The most distinctive feature of this site is a tryptophan on a loop, set among other greasy loop residues, against which a small binder can lay its helices. It belongs to a lipocalin family protein from Leucobacter allii. Nobody has tested these designs for binding: the structures and the effects described here all come from a structure prediction model.

Target sequence: MGEETGVRSVEAFELDCYLGLWYELGRLPLRFEDDGAVDVTAEYRLREDGAVEVDNRCIDAAGEPTQALGRAEPDPEHPGRLRVSFLPAGLRWIPFTHADYWVLALADGYGAALVGTPDRRHLWLLSREPRLDPATAGRLLAVATAQGYALERWIETPQSGGRVDDARLEEA

Starting binder, 64 residues: MSPAERRRYERALEEVEDKIREYQRNNPDASGEELRRVLKEHFEYLLSQYPTPNLRQFFELNFG

Predicted structure:
């Protein structure tokens, strides 16, 4: 299925180098609306069974901190492709309940990443820091354009420099 | 989401799991596609009660 889309993921990918905290610097909006989320982050940690724990956080449009926890499993045949689920562990056995997560491009040293879905409906620009050099961002987004993603609805995600940490979630 | 609302949301997730397990017990021949459909309906309701950006993204990526 992924092979027939024309979208290409990176051919070289080291999961250990990809772990840790990522700031979302931009996104394509959901379908016809954007939720107005700011200070969006994702944190990835390796589990003992080889899967990746996904910890996505943001501030919603009402100013409230939110979190979603998920699990990603690497595709052993395609470096840079993972399948992600945010279902509770007791429901993950239900088939057809995961999403594709394809790393399309990486900056040197895994400092930034471009991630998309094979249907070209979703795309994210991620960075290790809440800001990214415009030339680097431009080179990564050019990969999306070259692979047929439409960017006229691209949203630059506001980043205050703060993030939603455990203390903030507990106070909410 | 307030702490009280977050606790309610977490309980609602546990209830979804219980409902799916009960559905499967009452419908032992249910296909994986049928179970996915039932799950989607429960998550549509959950999303209507707790419309957070993270949950909307999850729903669209997995069910939309």
């Amino acid at each position: 299925m992924g092979e027939e889309t024309g979208v290409r993921s990176v051919e070289a990918f080291e999961l250990d180098c990809y772990l840790g905290l990522w700031y979302e610097l931009g996104r394509l909006p959901l379908r016809f609306e954007d939720d107005g989320a700011v200070d969006v982050t994702a944190e990835y940690r390796l589990r003992e069974d080889g899967a990746v724990e996904v910890d996505n956080r943001c501030i919603d449009a009402a100013g409230e901190p939110t979190q979603a926890l998920g699990r990603a499993e690497p595709d052993p045949e395609h470096p840079g492709r993972l399948r992600v689920s945010f279902l509770p562990a007791g429901l993950r056995w239900i088939p057809f309940t995961h999403a594709d997560y394809w790393v399309l491009a990486l900056a040197d040293g895994y400092g930034a990443a471009l991630v998309g879905t094979p249907d070209r409906r979703h795309l994210w620009l991620l960075s290790r820091e809440p800001r990214l050099d415009p030339a680097t961002a431009g080179r990564l987004l050019a990969v999306a354009t070259a692979q047929g993603y439409a960017l006229e609805r691209w949203i630059e995600t506001p980043q205050s420099g703060g993030r939603v940490d455990d203390a903030r979630l507990e106070e909410a | 989401m307030s702490p009280a609302e977050r606790r309610r949301y977490e309980r609602a997730l546990e209830e979804v799991e219980d409902k799916i397990r009960e559905y499967q017990r009452n419908n032992p021949d249910a296909s994986g596609e049928e179970l996915r459909r039932v799950l989607k309906e429960h998550f549509e309701y959950l999303l209507s009660q707790y419309p957070t950006p993270n949950l909307r993204q999850f729903f669209e990526l997995n069910f939309g």

The tryptophan is W93 of the target. Close to it in sequence are L87, P88, L91, I94, P95 and F96, and F32 and F86 add more greasy surface. The site also has polar and charged parts, including R31, T66, H98, R121 and H122. The starting binder was modelled as three helices. The first lay along G90, L91 and W93, the second reached L87, I94 and F96, and the third ran past L30, R31, T97, H98 and W124. This starting binder was the first template.

The first design carried one substitution, R21I, in the binder's first helix. R21 had rested against W93 and made a side-chain hydrogen bond to the backbone of G90. The predicted effect was neutral, and the template stayed as it was. I21 had no steady contact with the target. The arginine's contacts were probably worth little here, since losing them cost nothing visible.

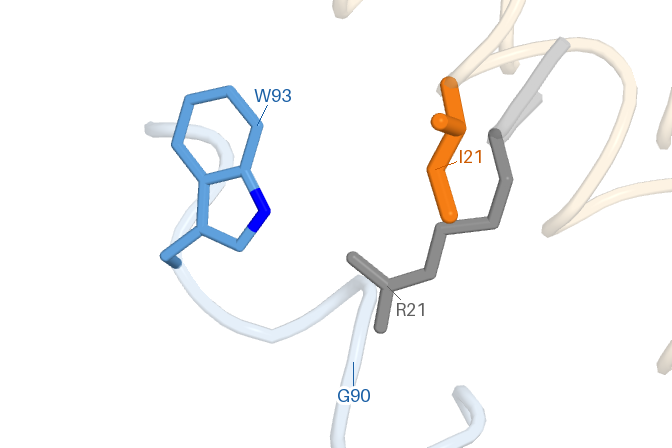
R21I in the binder's first helix, with the old side chain in gray, the new one in orange, and target residues G90 and W93 in blue. These views use one predicted model apiece and draw its polar contacts as dashes; the text follows the consensus of the predictions, so the two can differ.

Next came a pair in the third helix, R56A with L61G. R56 had formed a salt bridge with the target's D35, while L61 had sat against A99, H122 and W124. The predicted effect was strongly negative, and neither substitution was kept. The model gave no pose reliable enough to read new contacts from. The pair removed a charge and a greasy side chain together, so the loss cannot be assigned to either one.

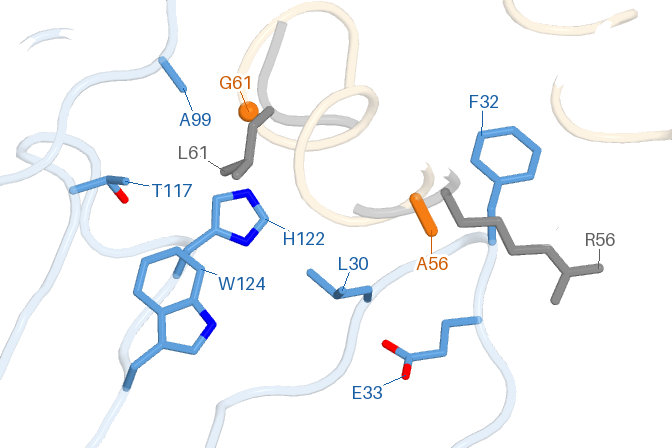
L61G and R56A in the third helix, shown with target residues including E33, A99, H122 and W124.

Another design combined F43V in the second helix with N54H in the third. F43 had leaned on L87; N54 had hydrogen-bonded to T66 and touched A68. The predicted effect was neutral, so the template did not change. Neither new residue held a steady contact, and the binder shifted on the target. R56 lost its salt bridge with D35 and P53 let go of D35 and D60, while F58 reached P88, E60 reached F32, and the backbone of M1 bonded to that of A172. The new contacts may have offset the lost ones.

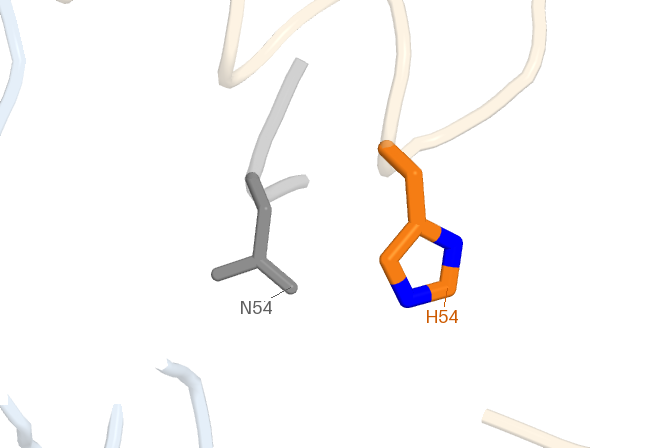
N54H, with the old binder laid onto the new pose; no target residue lies close enough to be drawn.

R56 was then changed by itself, to lysine: R56K. In the template this arginine still held its salt bridge with D35. The predicted effect was strongly positive, and K56 became part of the template. The lysine lay against F32 instead of pairing with D35, and the whole binder shifted. L13 moved from P88 to L91, Q24 lost its hold on W93, and E17 left G90 to pack on W93 and hydrogen-bond to it. The salt bridge was evidently not essential to the prediction. The new hold on W93 may have helped, though the contacts do not fully explain so large a gain.

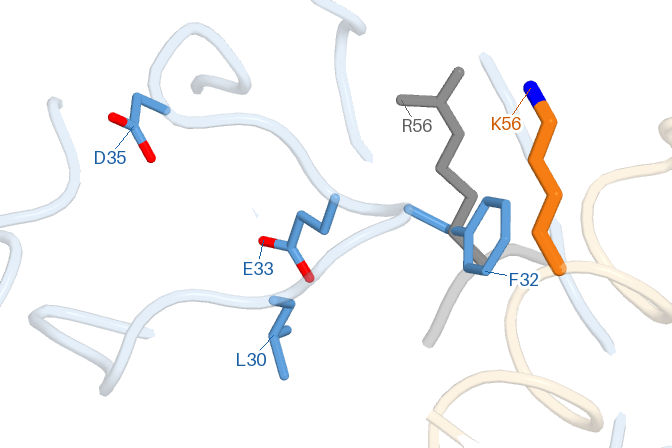
R56K in the third helix, with target residues L30, F32, E33 and D35.

Three substitutions followed on the new template: Q24H, F59K and E60K. Q24 had only grazed W93 and P95. F59 had packed on F32. E60 had touched L30, R31, F32 and H122, with side-chain hydrogen bonds to the backbone of R31 and F32. The predicted effect was strongly negative, and all three were dropped. Again there was no trustworthy pose to read. One likely contributor is charge, since E60K placed a positive side chain where a negative one had sat beside R31, but the three were never separated.

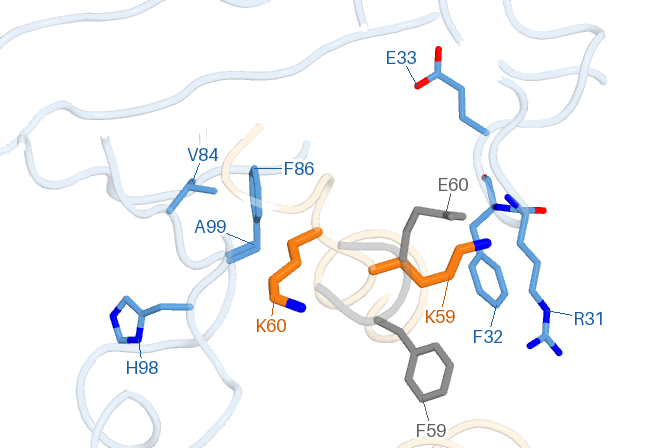
E60K and F59K, with the variant laid onto the earlier design's pose, near target residues R31, F32, E33 and F86.

The following design held Q24M, G32D and L55M. All three old residues made only glancing contact: Q24 with W93 and P95, G32 with F96, and L55 with L87. The predicted effect was positive, and all three substitutions joined the template. M24 now packed on W93 and P95, and D32 on F96, while M55 still did no more than brush L87. Methionine's greasy side chain probably suits the tryptophan and proline better than glutamine did, although the gain belongs to the trio.

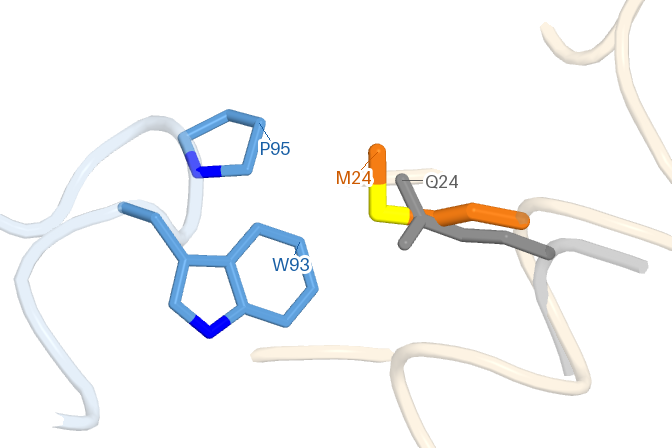
Q24M in the first helix, with target residues W93 and P95.

L13M, E17F and N62S were tried together. L13 had packed on L91, and E17 had both packed on W93 and hydrogen-bonded to it. N62 had touched T97 and used its side chain to bond to the backbone of F96 and H98. The predicted effect was strongly negative, and the template was left alone. M13 met P88 and L91, F17 turned to L91 and lost W93, and S62 bonded to the backbone of T97 instead. Elsewhere F63 gained F96 and L35 lost P95. Phenylalanine cannot replace glutamate's hydrogen bond, which may be part of the cost.

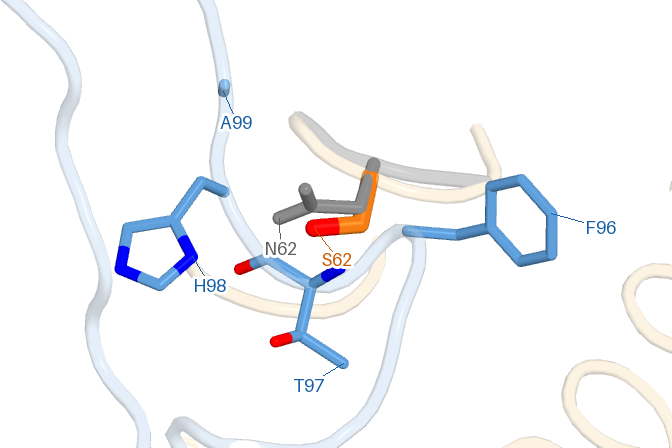
N62S in the third helix, with target residues F96, T97, H98 and A99.

N62 was changed again, this time to phenylalanine, in a design with L35I and N62F. L35 had packed on P95 and F96, and N62 had the same contacts as before. The predicted effect was strongly negative, so neither was carried forward. I35 kept F96 but lost P95, F62 lay on F96 and T97, and F43 lost I94. The asparagine's hydrogen bonds to the target backbone were gone, and a greasy ring could not restore them. That is a plausible reason, but the pair leaves it open.

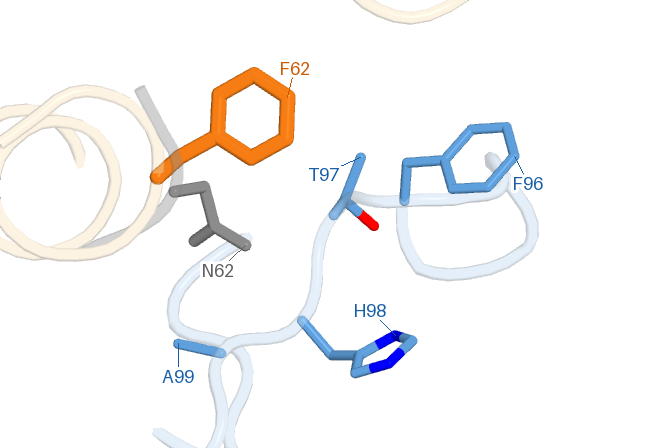
N62F in the third helix, with target residues F96, T97, H98 and A99.

I20S and F58L came next. I20 had packed on I94, and F58 on L87 and T97. The predicted effect was neutral, and the template remained in place. S20 still touched I94, and L58 still covered L87 and T97. F63 picked up F96 and T97, while L35 lost P95. Leucine is greasy enough to stand in for phenylalanine here, which may explain the small change.

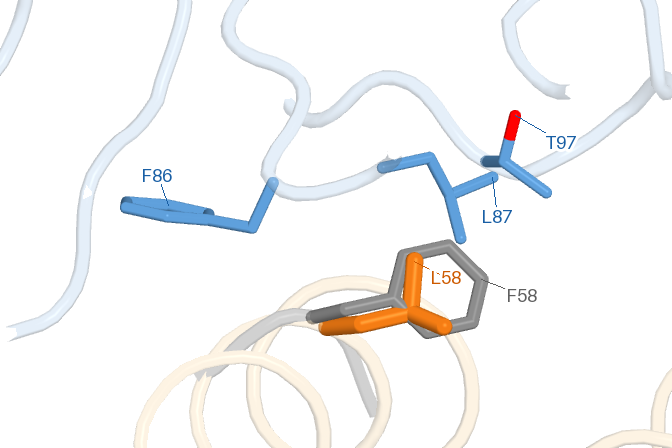
F58L in the third helix, with target residues F86, L87 and T97.

One design joined M24Y, E60Q and L61Y. M24 had packed on W93 and P95, and L61 on F86, H122 and W124. E60 had kept its contacts with L30, R31, F32 and H122, its side-chain bonds to the backbone of R31 and F32, and a bond from its own backbone to H122. The predicted effect was strongly negative, and the substitutions were discarded. Y24 held both of its partners. Q60 kept the bonds to R31 and F32 but lost H122, as did Y61, while L35 lost P95 and F43 lost I94. Glutamine also lacks glutamate's negative charge beside R31. Much of the interface survived, so the contacts explain the size of the drop only in part.

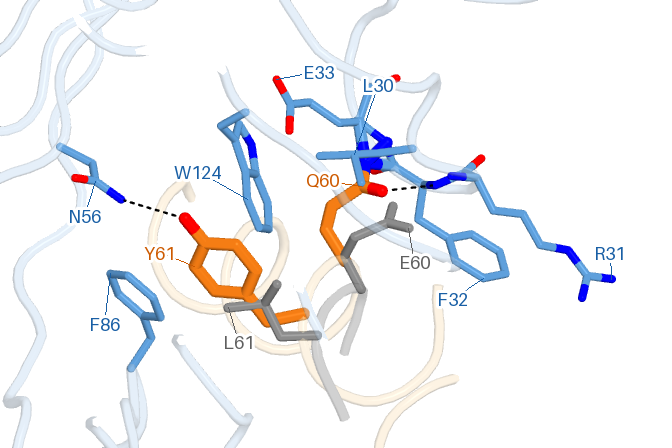
E60Q and L61Y in the third helix, with target residues including R31, F32, F86 and W124.

F59Y was paired with L61N. F59 had rested on F32, and L61 on F86, H122 and W124. The predicted effect was negative, and the template did not move. Y59 stayed on F32, but N61 merely skimmed F86 and A99, and P53 lost Q67. Polar asparagine is probably a poor match for the greasy surface of F86 and W124, though this pair cannot prove it.

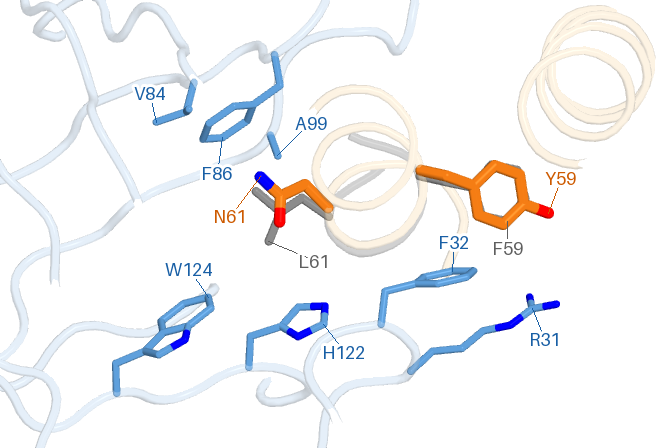
L61N and F59Y in the third helix, with target residues including F32, F86, H122 and W124.

N54F was combined with G64Y at the end of the chain. N54 had touched A68 and used its side chain to bond to the backbone of L69 and F86, while the backbone of G64 had bonded to R121. The predicted effect was negative, and both were set aside. F54 spread over N56, R57, C58, T66, Q67 and A68, and Y64 packed on R31 and F32, yet all of those hydrogen bonds were lost. L13 gained P88, I20 gained W93 and P53 gained A37; M24 and L35 both lost P95, and P53 lost T66. The broader contact apparently did not make up for the lost bonds.

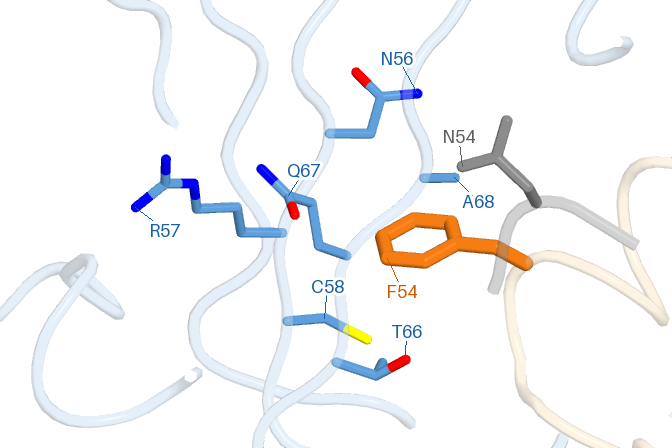
N54F, with the old binder laid onto the new pose, near target residues T66, Q67 and A68.

Two first-helix positions returned in a design with L13Y, E17F and R36F. L13 had packed on L91, E17 had packed on and bonded to W93, and R36 had lain against F96. The predicted effect was strongly negative, and nothing was kept. Y13 only skirted P88 and L91, F17 packed on L91 and I94, and F36 stayed on F96. The E17 bond to W93 was lost once more, a likely but unisolated cause.

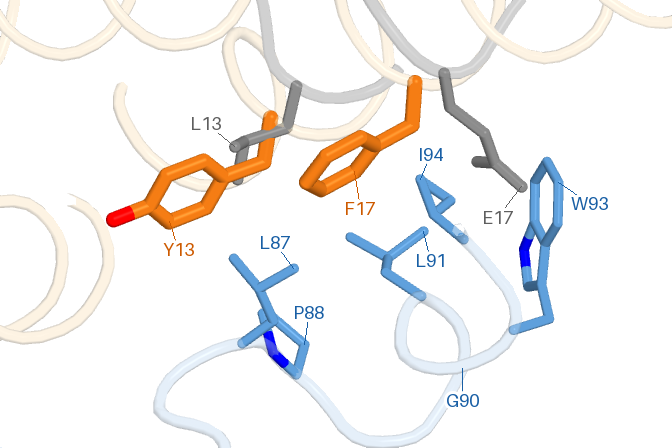
E17F and L13Y in the first helix, with target residues including P88, L91, W93 and I94.

L35I was then made alone, replacing the leucine that packed on P95 and F96. The predicted effect was neutral, and the leucine stayed in the template. I35 kept F96 and lost P95, and F43 lost I94. The two side chains are similar in size and greasiness, so a small change is unsurprising. It also suggests that N62F did most of the harm when the two were paired.

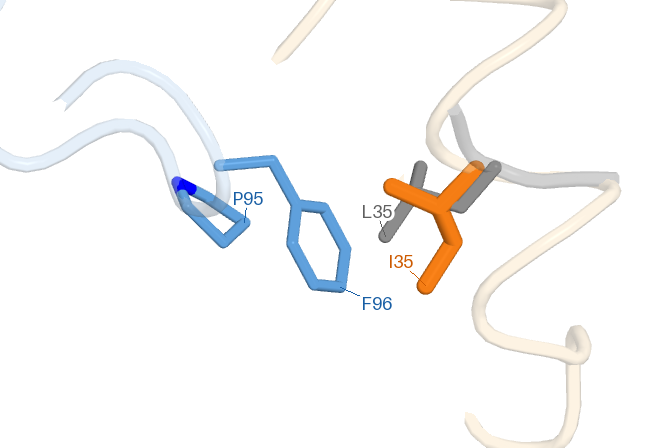
L35I in the second helix, with target residues P95 and F96.

Q57R was another lone substitution. Q57 had packed on A68 and F86. The predicted effect was strongly negative, and the glutamine was retained. R57 gained a hydrogen bond to T66 and kept A68, but lost F86, and the binder shifted. L13 left L91 and E17 lost W93 altogether, although I20 reached L91, M24 reached I94, and R36 bonded to the backbone of F96. The larger, charged arginine probably fits poorly beside greasy F86.

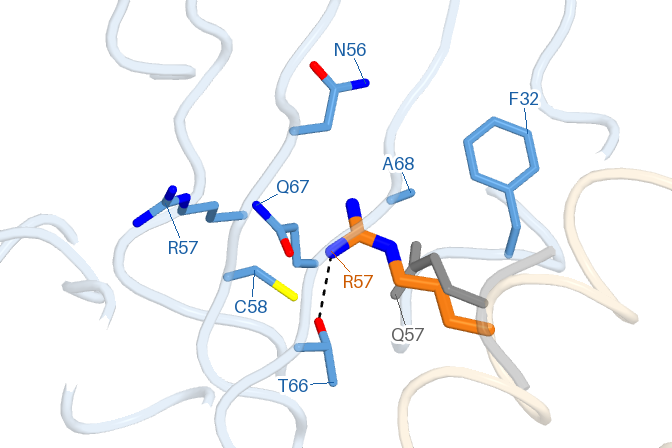
Q57R, with the old binder laid onto the new pose, near target residues F32, T66, Q67 and A68.

At the last residue, G64A was tested alone. The backbone of G64 had bonded to R121. The predicted effect was neutral, and the glycine stayed. A64 kept that bond and added contacts with R31 and F32. Alanine's side chain is tiny, so the extra contact was probably worth little.

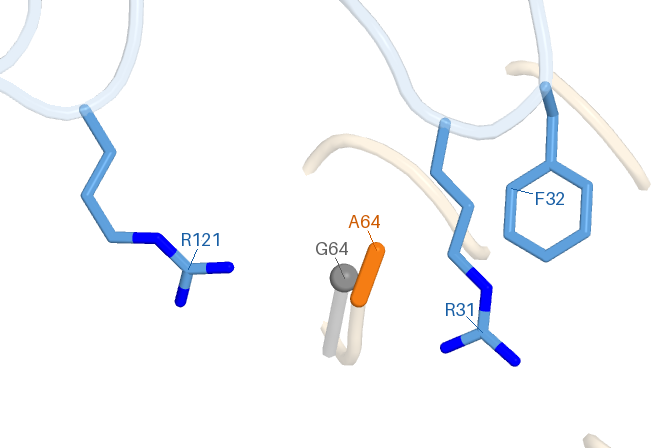
G64A at the end of the binder, with target residues R31, F32 and R121.

A4E and L39V were made together. A4 had no steady contact with the target, and L39 had packed on I94 and F96. The predicted effect was positive, and both substitutions entered the template. E4 still touched nothing, while V39 kept I94 and gave up F96. F43 exchanged T97 for L91, and P53 lost Q67. These contacts do not explain the gain, and the pair does not show which substitution mattered.

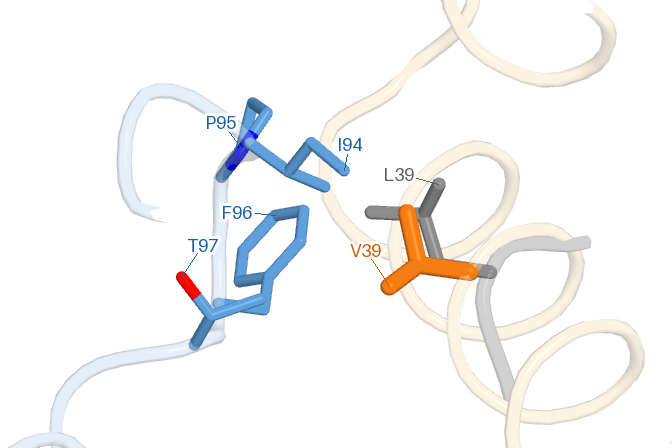
L39V in the second helix, with target residues I94, P95, F96 and T97.

That last design was the best overall, with a strongly positive predicted effect relative to the starting binder. It carries A4E, Q24M, G32D, L39V, L55M and R56K.

Best design: MSPEERRRYERALEEVEDKIREYMRNNPDASDEELRRVVKEHFEYLLSQYPTPNMKQFFELNFG

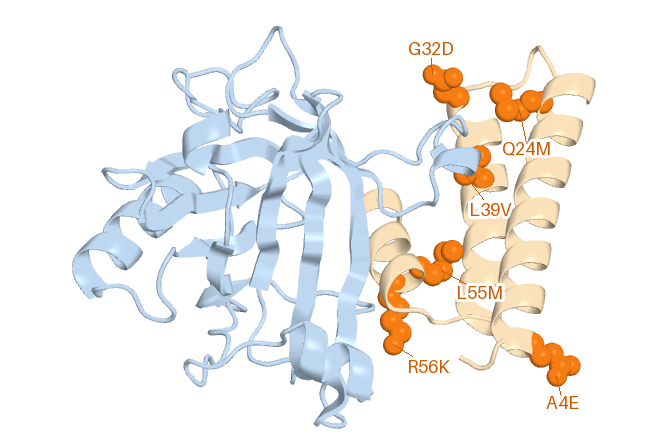
The whole complex, with the target in pale blue, the binder in pale orange, and the side chains that differ from the start as orange spheres.

For this target, the predictions favor a binder that grips W93 from its first helix and the F32, F86 and R31 region from its third. The clearest lessons come from substitutions made alone: lysine is preferred over arginine at 56, and glutamine over arginine at 57. Glutamate looks valuable at 17, where it bonds to W93, and at 60, where it sits beside R31; every replacement at either position fell in a strongly negative design, but always in company. Position 61 seems to want leucine against F86 and W124, since glycine, tyrosine and asparagine all appeared in losing combinations. At 62, asparagine's hydrogen bonds to the target backbone look worth keeping, and phenylalanine is best avoided. Methionine is a sensible choice at 24, over W93 and P95, though its own share of the gain is unknown. Position 54 is less settled: histidine was tolerated in an early pair, while phenylalanine appeared in a losing one. There is freedom at 21, 35 and 64, where isoleucine, isoleucine and alanine each changed little. Above all, the predictions warn against trading a hydrogen-bonding side chain for a greasy ring merely to cover more surface, and against placing new positive charge beside R31.